Interviewer: The target is a transcriptional repressor from Actinomycetota, possibly just one domain of it.

Target sequence: MSRSNPRVLNTLERAGGFASAQEIYRLMQREGESIGLTTVYRSLQSLASEKIVDILRRDDGEAIFRLCGGAHHHHLVCKGCGDTVEIEGGEVEKWAKVIAEEYGFRDVGHTAEIFGLCEKC

Starting binder: ASSEEAELEAKFQVLLDMYTEILARKVRTGSDSEESEIYKIILDRLLEMLEALEQEIDERRAE

Co-folded model of the target and the binder:
Amino acid sequence: MSRSNPRVLNTLERAGGFASAQEIYRLMQREGESIGLTTVYRSLQSLASEKIVDILRRDDGEAIFRLCGGAHHHHLVCKGCGDTVEIEGGEVEKWAKVIAEEYGFRDVGHTAEIFGLCEKC
Amino acid sequence: ASSEEAELEAKFQVLLDMYTEILARKVRTGSDSEESEIYKIILDRLLEMLEALEQEIDERRAE
Repeated sequence: MSRSNPRVLNTLERAGGFASAQEIYRLMQREGESIGLTTVYRSLQSLASEKIVDILRRDDGEAIFRLCGGAHHHHLVCKGCGDTVEIEGGEVEKWAKVIAEEYGFRDVGHTAEIFGLCEKC
Repeated sequence: ASSEEAELEAKFQVLLDMYTEILARKVRTGSDSEESEIYKIILDRLLEMLEALEQEIDERRAE
């Protein structure tokens, strides 16, 4: 891990744990850090490889980096109004692990969304 | 900015777009796959190219 990784990680944490590489870069420059944009990307690549951060894509194609809390997140989504609740998926995670082992898969991940109608709908 | 600087910045953005797409794909495929190792090789090369372009842009801005 390069010496830039802790500084980039700390900046992402201060940004709320969810930021683009360019936002991280701008924040570091405002704080007087002498760091190049490609160094920020290199650090984020290393952090993602270590599964310390997740990578998401925004609709405009920009990569967004999110701190991984070590837990998988699942969503409960209202089909009527779109309200979304983040939930823990303990039983779904157990089932996913069993299925992965049954088929000999390693290093597995998953996402899960549950659709229904909220109380207001 | 000069025409040459603008051209370098455009190349940088194209390669950066490619880099971010490949990075997202690597993370989704997992760390132990043959596909993931190929993505790592590609990402390392793209980052080297991006670093070289960044340095060239910085040098032209300092002139």

Designer: All the structures and binding outcomes here are computed predictions, not measurements.

Interviewer: What happens with L43F, in the binder's second helix?

Designer: Predicted affinity is lower. L43 only grazes the target's Q45, while phenylalanine rests against it. The added contact brings no benefit, perhaps because a polar amide is a poor partner for a large nonpolar ring. The starting design remains the baseline.

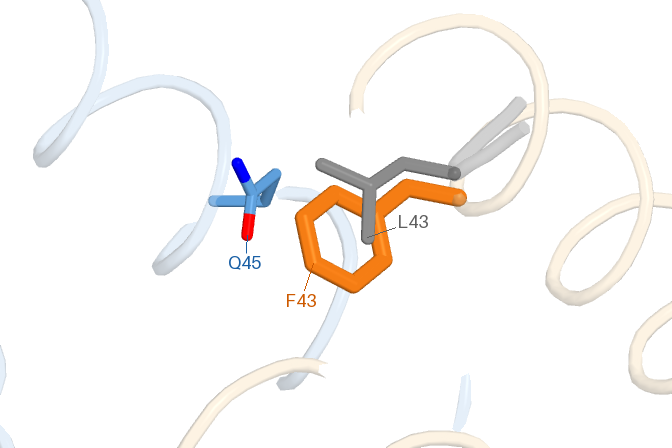
L43F beside the target's Q45, with the old side chain gray, the new one orange and target residues blue. Only one of the repeated predictions is pictured each time, with dashes for its possible hydrogen bonds; the text goes by what most predictions agree on, which may be fewer bonds.

Interviewer: And its neighbor, D44N?

Designer: That replacement is predicted to impair binding. D44 makes only glancing contact with the target's Q45, yet with the neutral amide the binder has no reliable placement. So faint a contact doesn't explain the result. D44 stays.

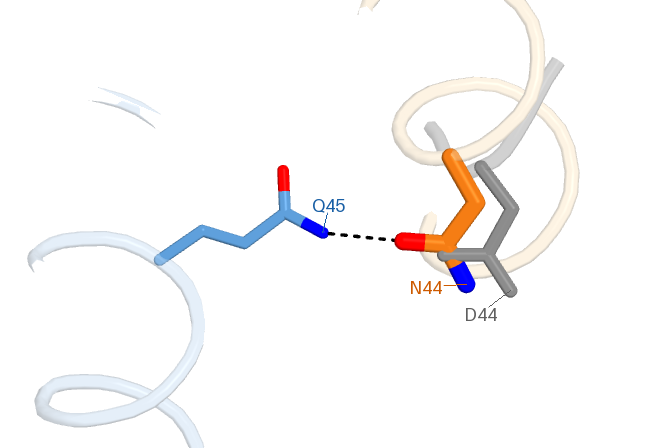
D44N with the target's Q45.

Interviewer: What about T20E, in the first helix?

Designer: Predicted affinity is much higher. Threonine just brushes the target's Y41, G61 and A63. Glutamate lies against Y41 and hydrogen bonds both to it and to the backbone of A63. Its greater reach and its carboxylate probably turn a loose contact into an anchor, although the binder's L23 loses touch with the target's F65. This candidate becomes the baseline.

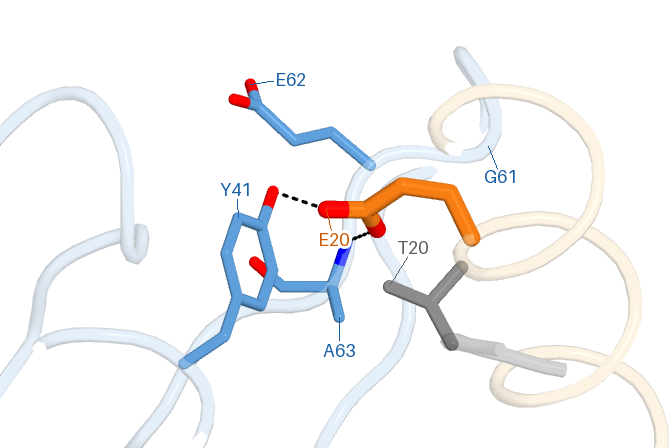
T20E among the target's Y41, G61, E62 and A63.

Interviewer: How does E20F compare?

Designer: Predicted binding is greatly reduced. Phenylalanine cannot make glutamate's hydrogen bonds to the target's Y41 and A63, and the modelled complex becomes uncertain. I infer that a nonpolar ring is no substitute for those polar links, so we keep E20.

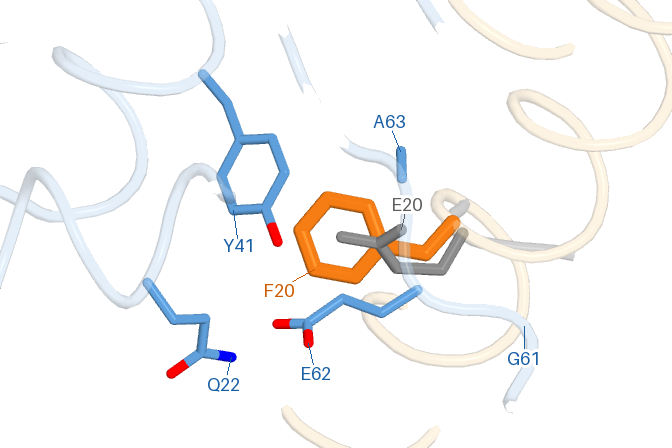
E20F laid onto the earlier design's pose, near the target's Q22, Y41 and A63.

Interviewer: What does E54Y do, in the second helix?

Designer: It is predicted to impair binding severely. The binder's E54 sits against the target's G36 and T38, hydrogen bonding to the backbone of L37 and T38 and to the T38 side chain. Exposed backbone NH groups near the start of a helix generally suit a carboxylate, and tyrosine probably cannot fill that role. No dependable binding arrangement emerges, and E54 stays.

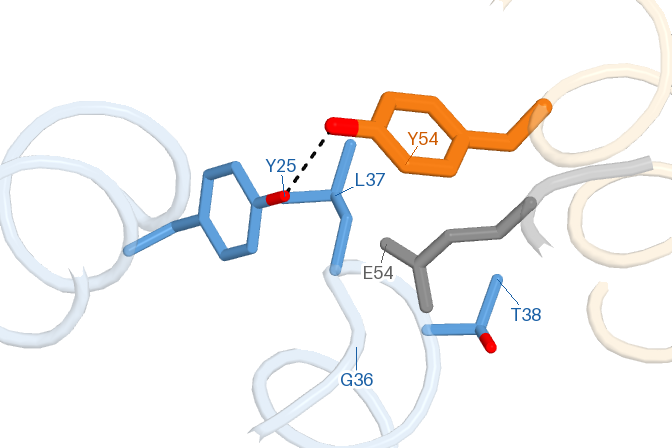
E54Y with the target's Y25, G36, L37 and T38.

Interviewer: What does D44N do now that the baseline carries E20?

Designer: Predicted binding is essentially unchanged. Aspartate and asparagine both skim the target's R42 and Q45. Since the same replacement fares worse in the starting design, E20 may steady the complex enough to tolerate it. With nothing gained, the baseline keeps D44.

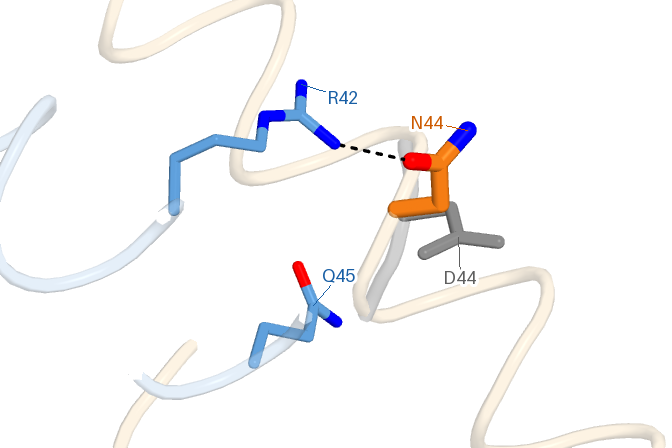
D44N near the target's R42 and Q45.

Interviewer: And E51Q, on the same helix?

Designer: Predicted affinity is lower. E51 leans on the target's T38 and forms a salt bridge with R42. Glutamine keeps the T38 contact but offers the arginine only a neutral hydrogen bond. The two side chains have similar shapes, so the missing charge is the likely cost. We keep glutamate.

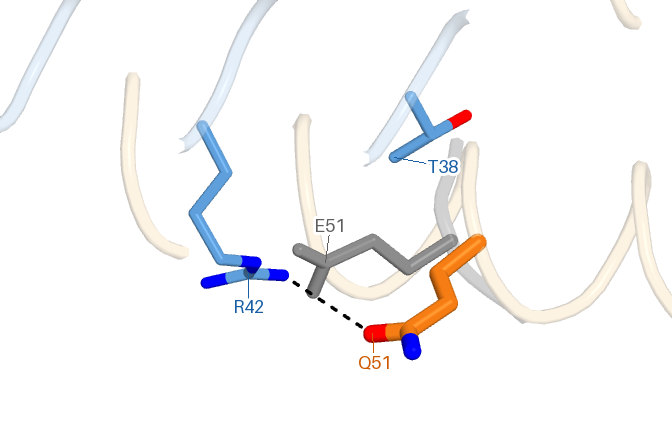
E51Q with the target's T38 and R42.

Interviewer: Back on the first helix, how does L23F fare?

Designer: Predicted binding is reduced. Leucine nestles against the target's I55 and A63, whereas phenylalanine spreads across Q45, A48, I55 and F65. Meanwhile, the binder's E20 loses its hydrogen bond to the A63 backbone. The larger ring may gain surface at the expense of that anchor, so L23 stays.

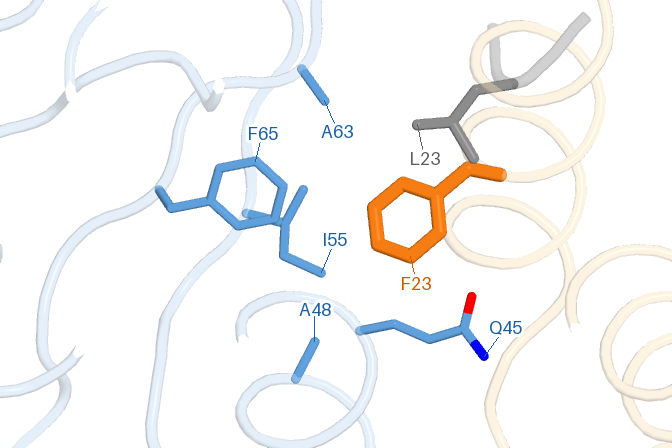
L23F among the target's Q45, A48, I55, A63 and F65.

Interviewer: What about the charge reversal E51K?

Designer: It is predicted to impair binding. The salt bridge to the target's R42 disappears, and lysine hardly reaches T38. Elsewhere, the binder's E20 and E21 gain polar links to the target's R57, and its R28 no longer sits close to that like charge, while L23 loses contact with A63. The gains apparently don't offset an unfavorable charge near R42. The baseline stands.

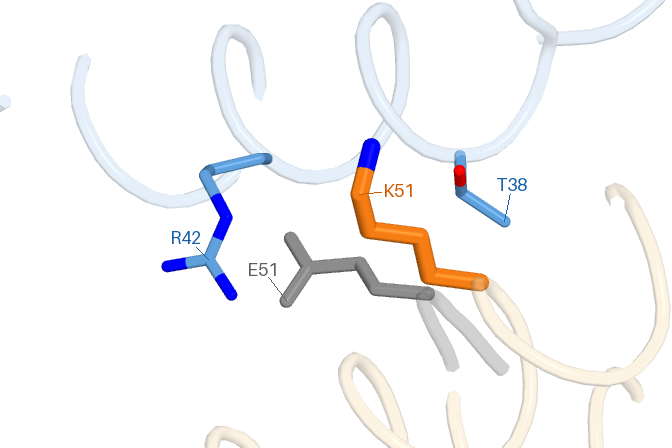
E51K with the target's T38 and R42.

Interviewer: What comes of L16I, in the first helix?

Designer: Predicted binding is improved. Both side chains rest on the target's Y41, but the binder shifts its position. Its Y19 gains a hydrogen bond to the Y41 backbone, E20 settles against A63 as L23 leaves it, and E21 forms a salt bridge with R57. Isoleucine branches closer to the backbone, which may seat the helix more favorably and help its neighbors. This is the new baseline, carrying L16I/T20E.

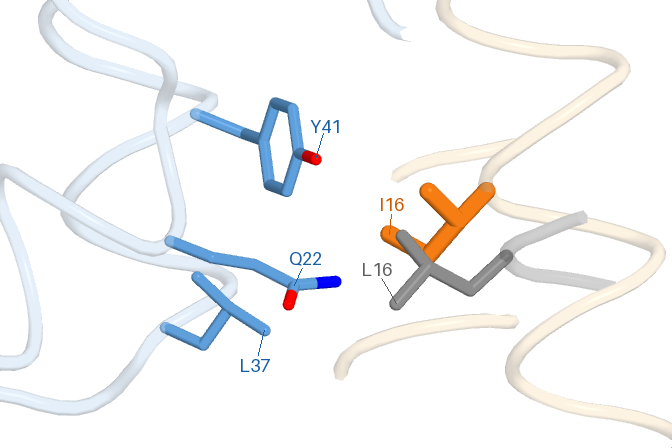
L16I near the target's Q22, L37 and Y41.

Interviewer: And L47D, in the second helix?

Designer: Predicted affinity is far lower. L47 lies against the target's R42, and with aspartate the binder's placement is in doubt. An acid beside an arginine may sound attractive, but arginine also has a hydrocarbon stem and a flat face. Leucine probably covers that surface in a way that short, charged aspartate cannot. L47 is retained.

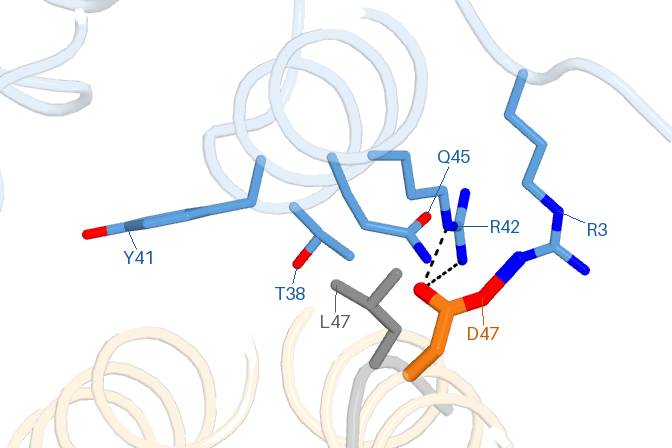
L47D with the target's T38, Y41, R42 and Q45.

Interviewer: How about V27K, in the first helix?

Designer: Predicted binding is sharply reduced. Valine makes a nonpolar contact with the target's I55, on a strand. Lysine yields no trustworthy model of the complex, so I can only infer that a long, charged side chain suits this greasy spot poorly. Valine stays.

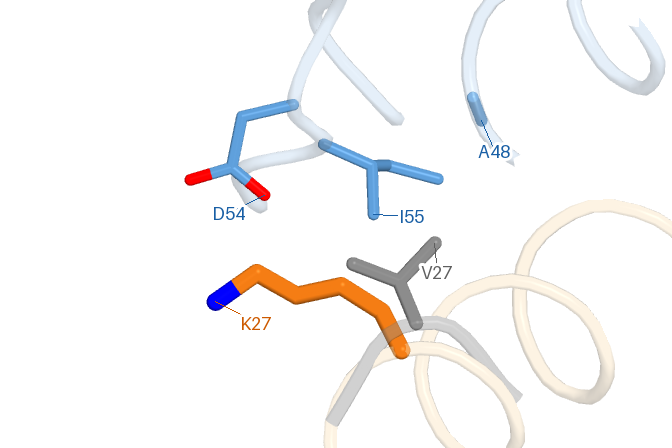
V27K laid onto the earlier design's pose, near the target's A48, D54 and I55.

Interviewer: What happens with A24I, about a turn away?

Designer: That replacement is predicted to improve binding. Alanine touches the target's I55, and isoleucine keeps that contact while extending to R57. It likely fills spare room along the strand with nonpolar surface. The baseline now carries L16I/T20E/A24I.

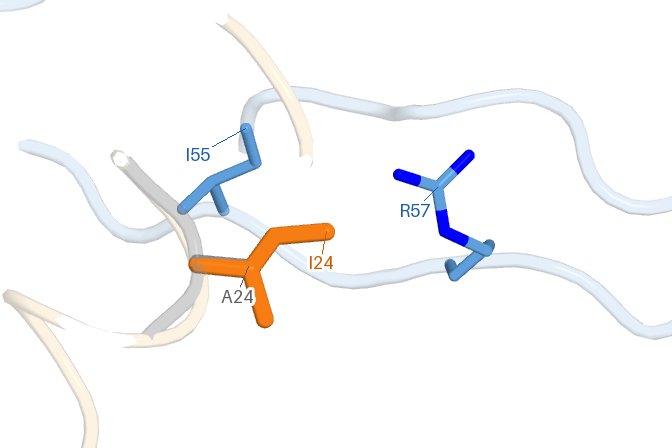
A24I with the target's I55 and R57, the old binder laid onto the new pose.

Interviewer: And E54D?

Designer: Predicted affinity is lower. Glutamate fits against the target's G36, L37 and T38 and hydrogen bonds to the latter two, while aspartate makes no lasting contact with the target. The charge is the same but the side chain is one carbon shorter, which suggests that reach matters here. We keep E54.

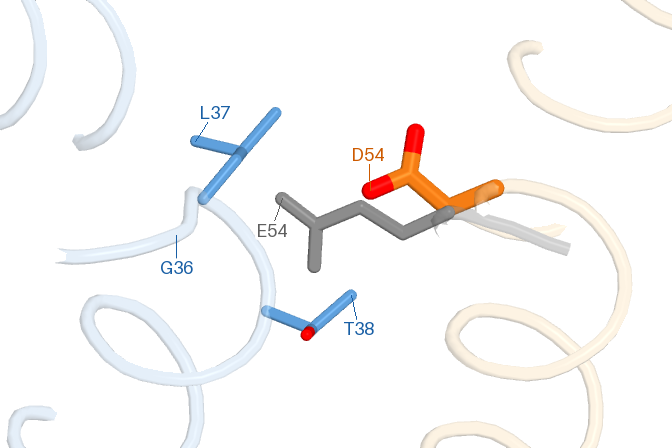
E54D beside the target's G36, L37 and T38.

Interviewer: What does E20P do?

Designer: Predicted binding is greatly reduced. Proline still touches the target's A63 but loses glutamate's contact and hydrogen bond with Y41. The effects spread: the binder's F12 leaves L37, and its Y19 and E54 lose hydrogen bonds to the backbone of Y41 and T38, respectively. New contacts from the binder's I16, L23 and L50 don't compensate. Besides removing the carboxylate, proline may distort the helix. E20 stays.

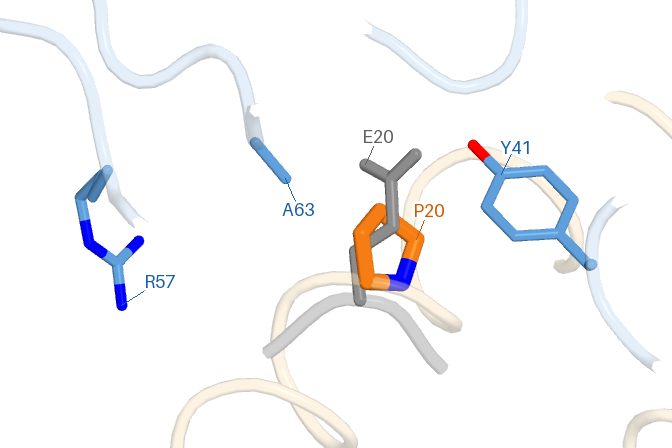
E20P with the target's Y41, R57 and A63.

Interviewer: How does E51D turn out?

Designer: Predicted binding is about the same. Glutamate's salt bridge to the target's R42 gives way to an aspartate contact with T38, so that particular bridge seems dispensable in this baseline. Given the earlier results with glutamine and lysine, a negative charge in the vicinity may be what counts. The baseline keeps E51.

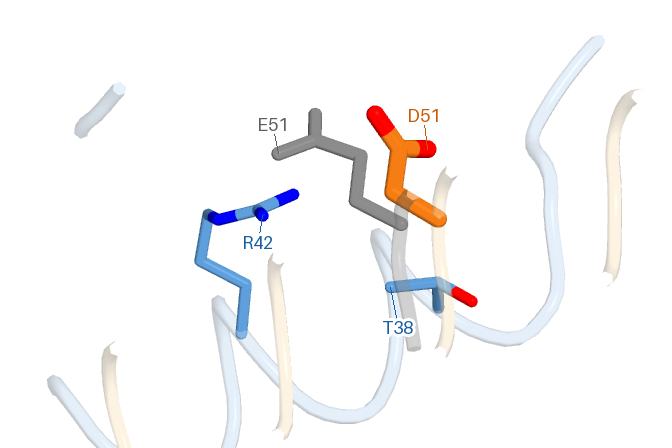
E51D with the target's T38 and R42.

Interviewer: And E20W?

Designer: Predicted affinity is much lower. Tryptophan touches a broad patch of the target, spanning A21, Y41, R57, A63 and F65, but the hydrogen bond to Y41 is gone. The binder's L23 and V27 trade F65 and I55 for Q45 and A48, its F12 picks up Y41, and its D44 loses a hydrogen bond to Q45. The bulky ring probably disturbs the fit while failing to replace the carboxylate. We keep E20.

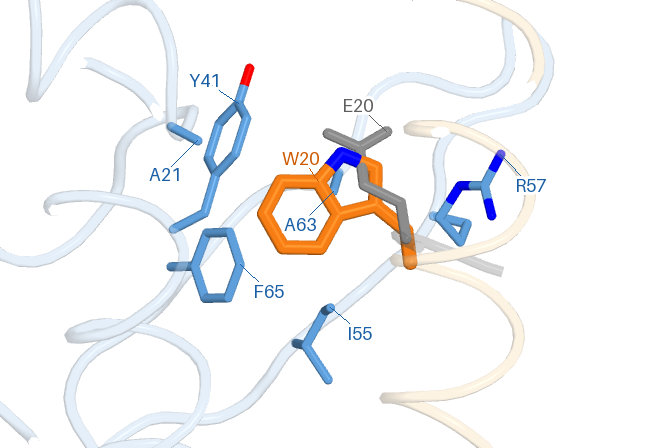
E20W among the target's A21, Y41, I55, R57, A63 and F65.

Interviewer: Which design comes out best overall?

Designer: The one carrying L16I/T20E/A24I. Its predicted affinity is far higher than the starting design's, and its interface is modelled with confidence.

Final binder: ASSEEAELEAKFQVLIDMYEEILIRKVRTGSDSEESEIYKIILDRLLEMLEALEQEIDERRAE

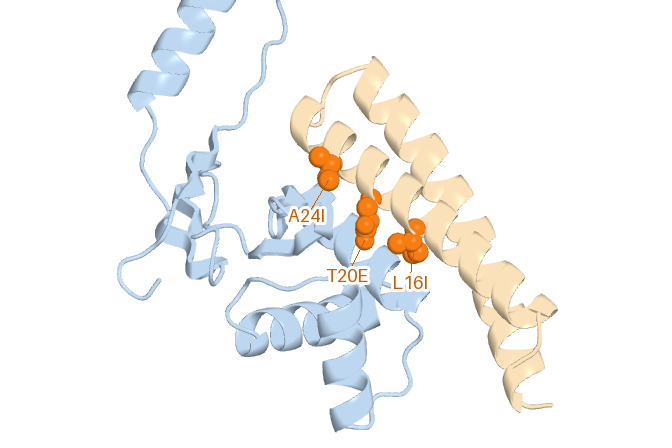
The whole final complex, with the target pale blue, the binder pale orange and the side chains that differ from the start as orange spheres.

Interviewer: What does this target want from a binder?

Designer: The predictions favor well-placed acids among moderately sized nonpolar side chains. Glutamate is preferred at binder position 20, where it hydrogen bonds to the target's Y41, and at 54, where it reaches the backbone of L37 and T38. Position 51, near the target's R42, takes either acid.

The favored nonpolar residues are isoleucine at 16 against the target's Y41, leucine at 47 against R42, and L23, I24 and V27 around the target's I55. The binder's F12, Y19 and E21 also meet the target, at L37, at Y41 and Q45, and at R57 respectively, but no candidate replaces them. Its D44 ends up hydrogen bonded to Q45, though the evidence that it needs an acid is mixed.

The predictions argue against aromatic replacements at 20, 23, 43 and 54, proline at 20, a shorter acid at 54, glutamine or lysine at 51, lysine at 27 and aspartate at 47. Extra contact appears to help where there is room for it and the polar anchors stay in place.